The target is HicB from Enterobacterales, with the sequence: MNHLTYKGYIGTIEFDVEDNYLFGKLAYIRDLVTYQATTIKELEDEFKKSIELYLDDCQELNKKPDIPFIRRNFRHSIGGHC

The starting binder is a nanobody of 119 residues: EVQLVESGGGLVQPGGSLRLSCAASGRTGSINAMGWFRQAPGQEREFVALIFWFNGRTDYSDSAKGRFTISRDNAKNTVYLQMNSLKPEDTGVYFCAARLNGGLYFKYWGQGTQVTVSS

The predicted pose of the binder on its target:
């Protein structure tokens, strides 16, 4: 699955064939944070700008930013012999 | 860094129609939604309609459904609110608002345009 990463956030990449644009959202968080653009280069830029704006909005609202719910690989933690 | 300018408000009789316009300028390339809110004297600002910029999907308040239509002009960074079958309770200041990519809320607001529905 193609995805974007920036500052610990993961972003989806979706393509709307009928309207010919790219869009996505920040994955694995409760807040709905979306971004759209017409080219992949623009989408990557908008994704990064979207994370900056999201963090700024959280600060303005006195709200803790959501952190992606991603489980770490526990094989190192559990195995003991690794 | 987005400026919004509303126009098209005025005085109209019950049952009449008005078309509001909102022109966006500045950092418009990151806009992902635009909408209309209204505020009657002594009341909280309330949602009326929104349009998602890239796919044109729309959403309406219960009071607006069936009477109001939000639309956009792809070439002009402009949204419209066609208001039909106006009632006295539609009276208020109508604000255009914009949300950017990544934003949690409508951060940019116009100055408002007055709509008065009265005999």
């Amino acid at each position: 699955m193609n995805h974007l990463t920036y500052k610990g956030y993961i972003g989806t990449i979706e393509f709307d064939v009928e309207d010919n644009y790219l869009f996505g959202k920040l994955a694995y968080i409760r807040d709905l944070v979306t971004y759209q653009a017409t080219t992949i280069k623009e989408l990557e830029d908008e994704f990064k700008k979207s994370i900056e704006l999201y963090l700024d909005d959280c600060q303005e609202l006195n709200k803790k930013p959501d952190i992606p719910f991603i489980r770490r690989n526990f094989r190192h933690s559990i195995g003991g012999h690794c | 860094e987005v400026q919004l300018v509303e126009s098209g408000g005025g005085l109209v009789q019950p049952g009449g129609s008005l078309r509001l316009s909102c022109a966006a300028s500045g950092r418009t390339g990151s806009i992902n939604a635009m909408g209309w809110f209204r505020q009657a004297p002594g009341q909280e600002r309330e949602f009326v309609a929104l349009i998602f910029w890239f796919n044109g999907r729309t959403d309406y308040s219960d009071s607006a459904k069936g009477r109001f239509t939000i639309s956009r002009d792809n070439a002009k960074n402009t949204v419209y609110l066609q208001m039909n079958s106006l009632k006295p309770e539609d009276t208020g200041v109508y604000f255009c608002a914009a949300r950017l990519n990544g934003g949690l809320y409508f951060k940019y607001w116009g100055q408002g345009t007055q709509v008065t529905v009265s005999s």

Residues are numbered sequentially along each chain, without an antibody numbering scheme. The site on HicB combines strands, which supply Y21 and the stretch from L32 to A37, with a helical face running from E46 to L61. All structures here are predicted, and every binding outcome is computed from their interfaces rather than measured.

In the starting design, the binder's CDR1 hydrogen bonds through S30 to target E46, and its CDR2 rests against the strands. CDR3 spans both parts of the site, reaching from target T34 to the acidic D57 and E60, which form salt bridges with binder K107. Each trial alters the working design, the best so far, and is compared with it. Substitutions always refer to the binder.

The first trial is F54→M + L104→I. Binder F54 packs against target Y21, Q36 and A37, while L104 lies against target Y54 and D57, its backbone hydrogen bonding to D57. The pair is predicted to impair binding and is dropped. Both new residues keep these partners, and isoleucine also reaches target L61, so lost contacts do not explain the result. A flexible methionine or a β-branched isoleucine may simply fit less well.

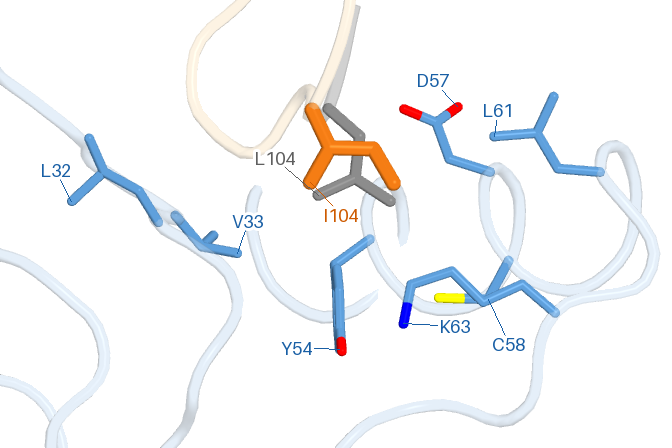
L104→I beside target Y54, D57 and L61, with the old side chain gray, the new one orange and target residues blue. In every panel, a dashed line is a polar contact in that particular model; the text counts only contacts that most of the models share.

The next trial combines N55→E + Y105→F. Binder N55 rests on target Y21, and Y105 lies against target D57 and hydrogen bonds to E60. Predicted affinity increases, and both substitutions enter the working design. Glutamate keeps the Y21 contact and adds a hydrogen bond to target Q36, while phenylalanine trades the bond to E60 for packing against target L61. The longer polar reach, the new hydrophobic contact or both could be responsible.

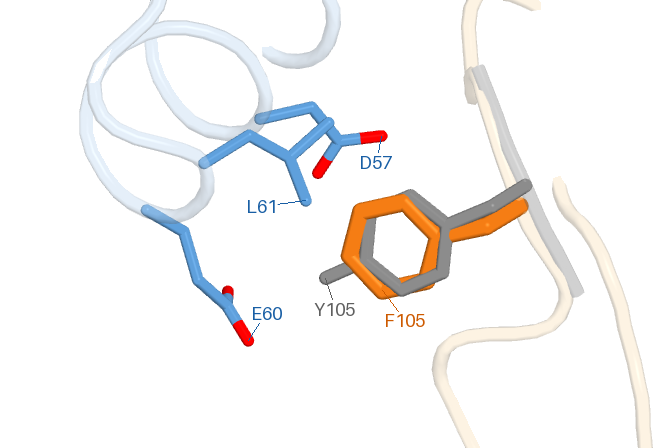
Y105→F with target D57, E60 and L61.

R27→K + E55→S alters an arginine that lies against the like-charged target K49, together with the glutamate that contacts target Y21 and Q36. This variant is a much poorer predicted binder. Lysine finds no stable partner, and serine only grazes target D19 and Y21. Shortening both side chains appears to give up useful contact, though their shares cannot be separated.

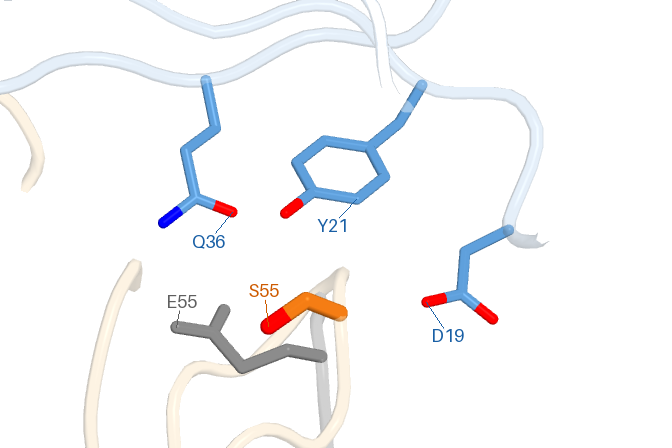
E55→S near target D19, Y21 and Q36.

In L104→D + F105→L, the leucine against target Y54 and D57 changes along with the ring against target D57 and L61. Predicted affinity decreases sharply, and the binder can no longer be placed reliably. Aspartate would bring negative charge beside target D57 and remove hydrophobic surface, a plausible cause, although the lost ring may also matter.

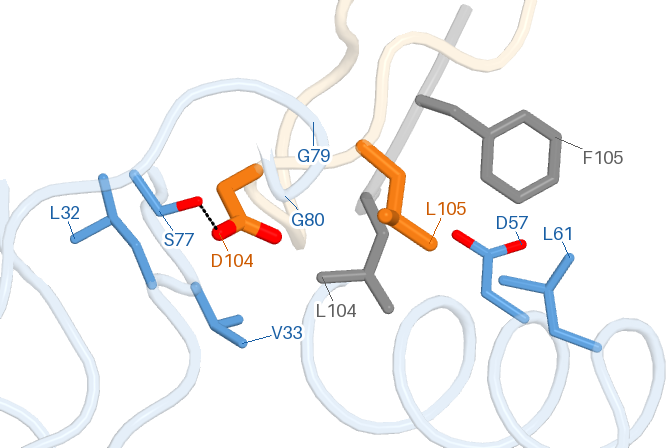
L104→D + F105→L with target residues including L32, V33, D57 and L61.

F54→N replaces the ring that, in the working design, covers target Y21, Q36, A37 and T38. It is predicted to be severely damaging, and no dependable complex emerges. Because this substitution stands alone, it points to position 54 itself: a small amide probably cannot supply the broad nonpolar face that this patch accommodates.

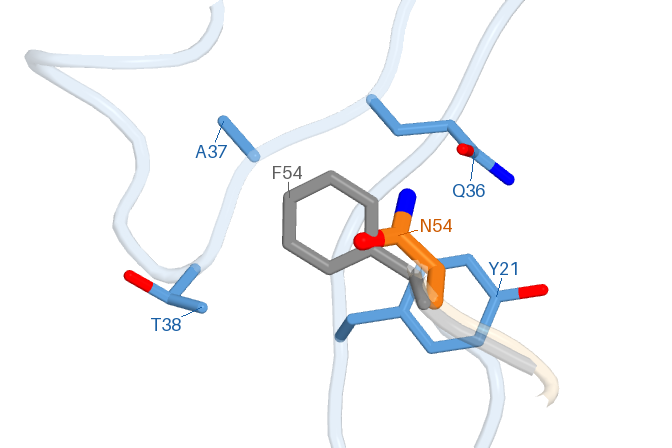
F54→N overlaid on the working design's pose, with target Y21, Q36, A37 and T38.

The following trial is N32→S + G102→W. Binder N32 only brushes target T34 and Q36, whereas G102 hydrogen bonds through its backbone to the backbone of target T34 and to S50. The combination is predicted to impair binding greatly, leaving the pose uncertain. Glycine lets the loop approach both strand and helix closely, and an indole probably cannot fit there. The serine's effect is unknown.

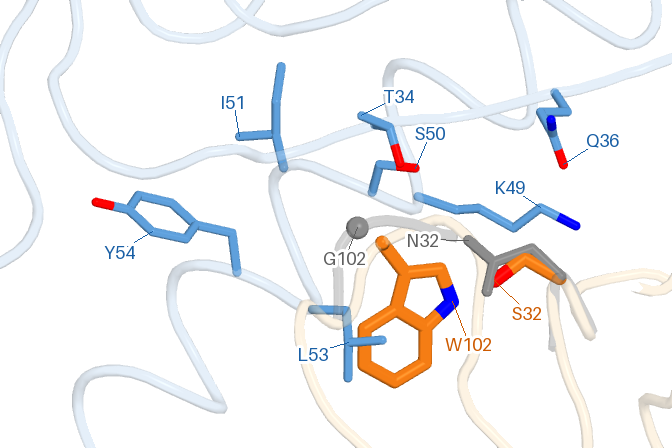
N32→S + G102→W overlaid on the working design's pose, with target T34, Q36, S50, L53 and Y54.

E55→R reverses the charge of the residue that rests on target Y21 and hydrogen bonds to Q36. The result is a far poorer predicted binder with no well-defined pose. Target D19 is nearby and might have welcomed a positive charge, so simple electrostatics is no explanation. Arginine may be too long, and it cannot accept a hydrogen bond as glutamate does.

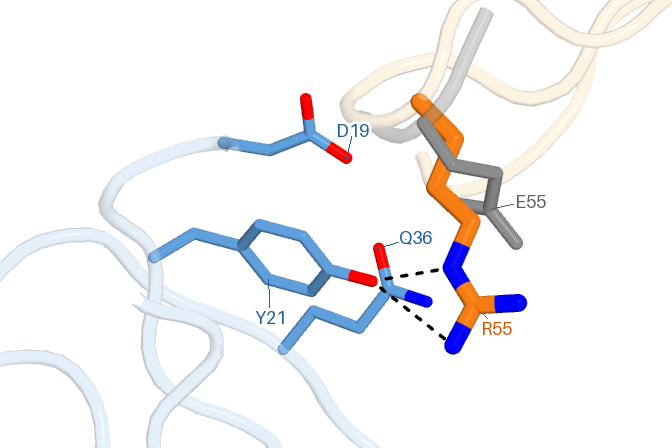
E55→R near target D19, Y21 and Q36.

N101→T concerns an asparagine that packs against target Y35 and hydrogen bonds to both target E46 and the backbone of Q36. Predicted affinity decreases steeply, and the model cannot settle on a complex. Threonine is also polar, but its shorter, branched side chain is unlikely to bridge strand and helix as the amide does.

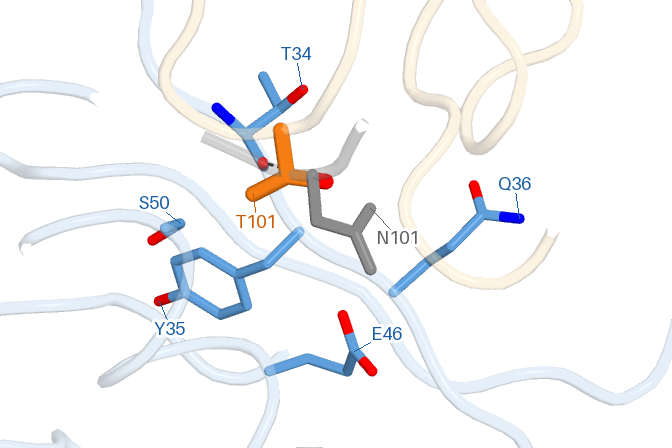
N101→T with target T34, Y35, Q36, E46 and S50.

F54→S returns to the ring lying across target Y21, Q36, A37 and T38. It is predicted to be highly damaging, again without a trustworthy pose. Serine and asparagine together suggest that this position needs a large hydrophobic side chain. Methionine, which at least retained the packing, is consistent with that reading.

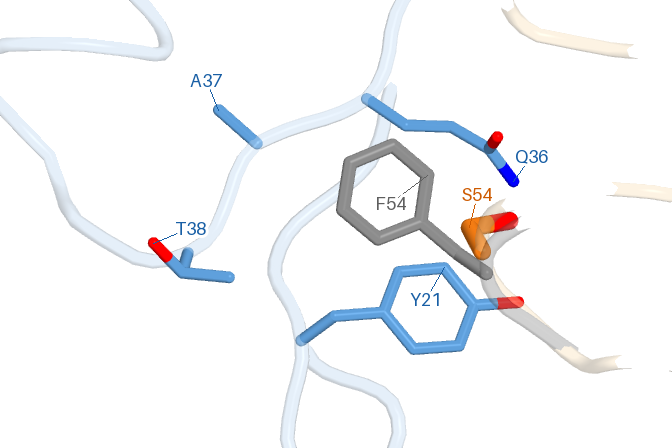
F54→S overlaid on the working design's pose, with target Y21, Q36, A37 and T38.

L100→I exchanges the leucine that touches target L53 for its isomer. This is predicted to impair binding severely, and the binder's placement becomes unreliable. One hydrophobic contact hardly accounts for so large an effect. Branching closer to the backbone may disturb the CDR3 segment that carries N101 and G102.

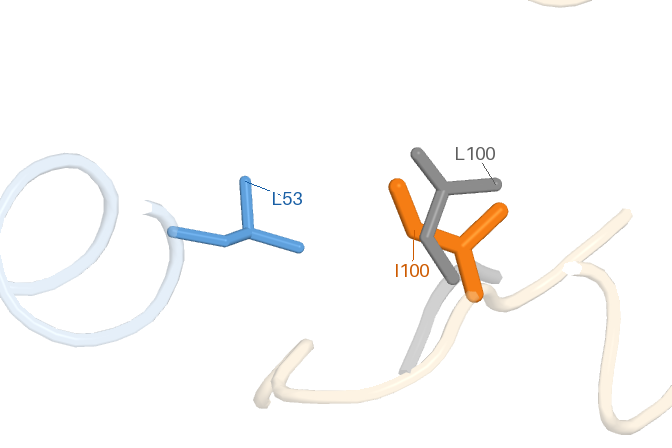
L100→I beside target L53.

G29→K + G102→F adds side chains to two glycines, the first at the fringe of target E46 and the second bonded to target T34 and S50. The variant is a much poorer predicted binder and has no convincing pose. Lysine could in principle pair with E46, but any such benefit is hidden. As with tryptophan, crowding at position 102 is a likely cause.

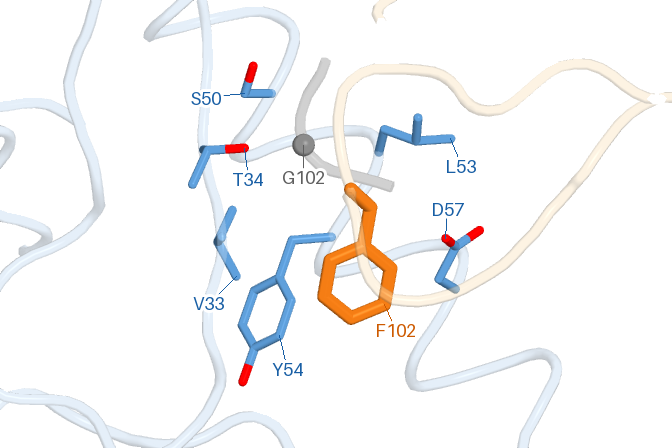
G102→F overlaid on the working design's pose, with target T34, S50, L53 and Y54.

R27→L + F105→Y removes the arginine beside target K49 and restores a hydroxyl to the ring against target D57 and L61. Predicted affinity decreases greatly, and the complex is left undefined. Tyrosine was compatible with the starting pose, which casts some suspicion on the loss of arginine. Relieving an apparent charge repulsion does not, in this pairing, bring a gain.

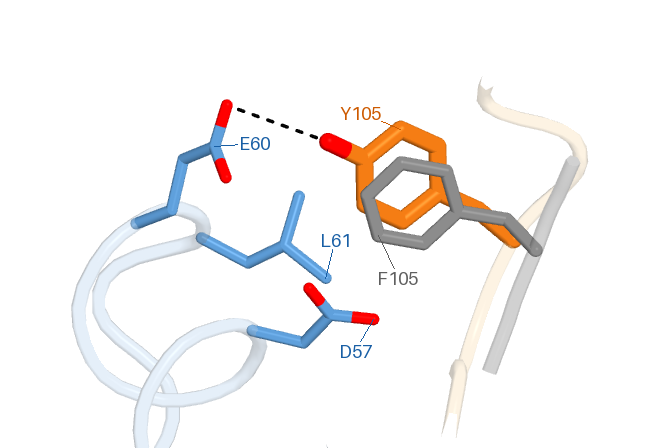
F105→Y with target D57, E60 and L61.

N32→L changes the CDR1 asparagine that makes only marginal contact with target T34 and Q36. It is predicted to improve binding greatly and joins the working design. Leucine packs against target Q36, probably covering its aliphatic portion better than the polar amide could. Binder L100 meanwhile loses its contact with target L53, which suggests that this contact is dispensable and that the earlier sensitivity to isoleucine reflects loop shape.

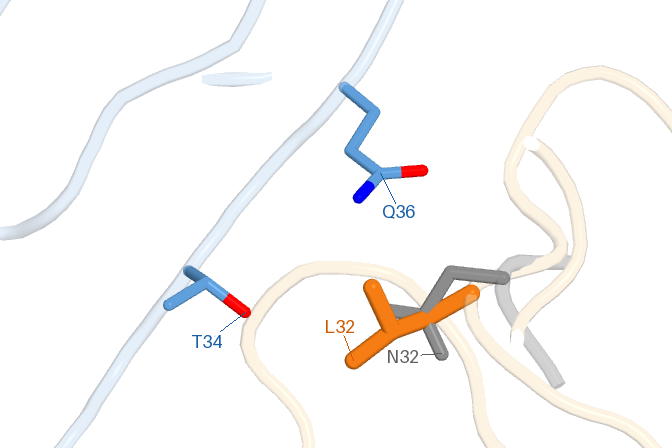
N32→L with target T34 and Q36.

L104→Y enlarges a side chain that now lies against target Y54, D57 and L61, with its backbone bonded to D57. The substitution is predicted to be very damaging, and no reliable pose remains. The space along the helix seems sized for leucine, and a longer, rigid phenol may force the loop away.

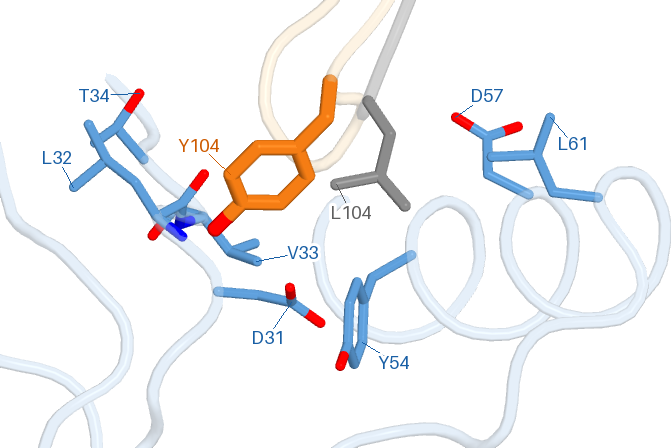
L104→Y overlaid on the working design's pose, with target L32, V33, Y54, D57 and L61.

G29→D + E55→T alters the glycine bordering target E46 and the glutamate, which by now only skims target D19 and Y21. This is a far poorer predicted binder, whose position on the target is unresolved. Such light contacts explain little. Aspartate could be repelled by target E46, or either substitution could distort its loop.

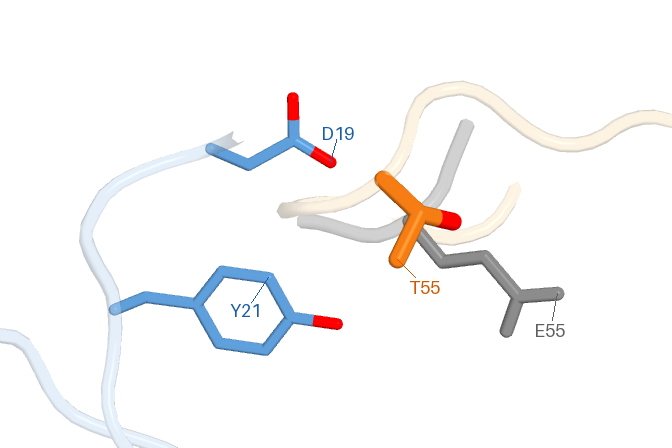
E55→T near target D19 and Y21.

R99→H + G102→A changes an arginine in slight contact with target L32 and the glycine bonded to target T34 and S50. Predicted affinity decreases substantially. The binder adopts a different pose, in which histidine has no consistent partner and alanine, without the glycine's hydrogen bonds, just reaches target D57. Even a methyl group may be too much at position 102, though the histidine could contribute.

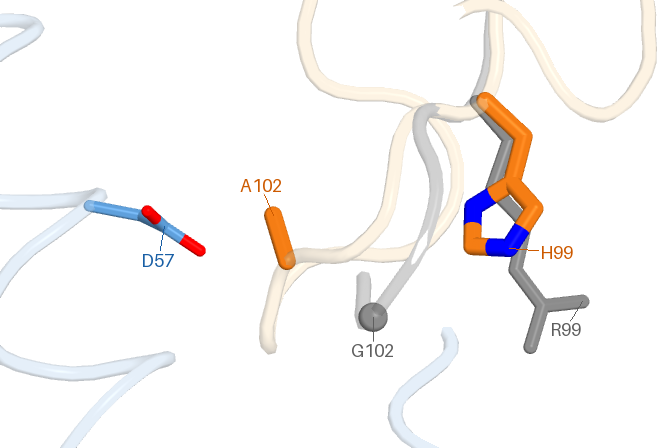
R99→H + G102→A with target D57, the working design overlaid on the new pose.

The best design overall carries N32→L + N55→E + Y105→F. It is a far better predicted binder than the starting design, although its modelled interface is only moderately confident. Its sequence is: EVQLVESGGGLVQPGGSLRLSCAASGRTGSILAMGWFRQAPGQEREFVALIFWFEGRTDYSDSAKGRFTISRDNAKNTVYLQMNSLKPEDTGVYFCAARLNGGLFFKYWGQGTQVTVSS

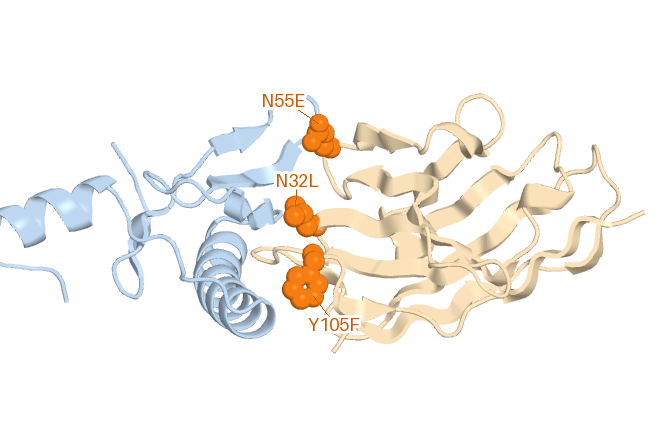
The final complex, with the target pale blue, the binder pale orange and the side chains that differ from the start shown as orange spheres.

The predictions favor a binder whose CDR3 fits closely between the strands and helix of HicB. At its centre, binder N101 supplies an amide that links target Q36 and E46, and G102 bonds through its backbone to target T34 and S50. Every variant lacking this glycine is a much poorer predicted binder, although each carries a second substitution. Along the helix, the preferred arrangement has leucine at binder position 104 against target Y54, D57 and L61, phenylalanine at 105 beside it, and K107 pairing with target D57 and E60. K107, like S30 with its bond to target E46, persists in the model but was not varied.

On the strands, the predictions favor hydrophobic cover: phenylalanine at binder position 54 over target Y21 and Q36, and leucine at 32 against Q36, the one gain traceable to a single substitution. Glutamate at 55 and arginine at 27 are worth retaining, though their contacts do not fully explain why. The changes they disfavor are small polar residues at 54, arginine at 55, β-branching at 100 or 101, tyrosine and probably aspartate at 104, and probably any side chain at 102.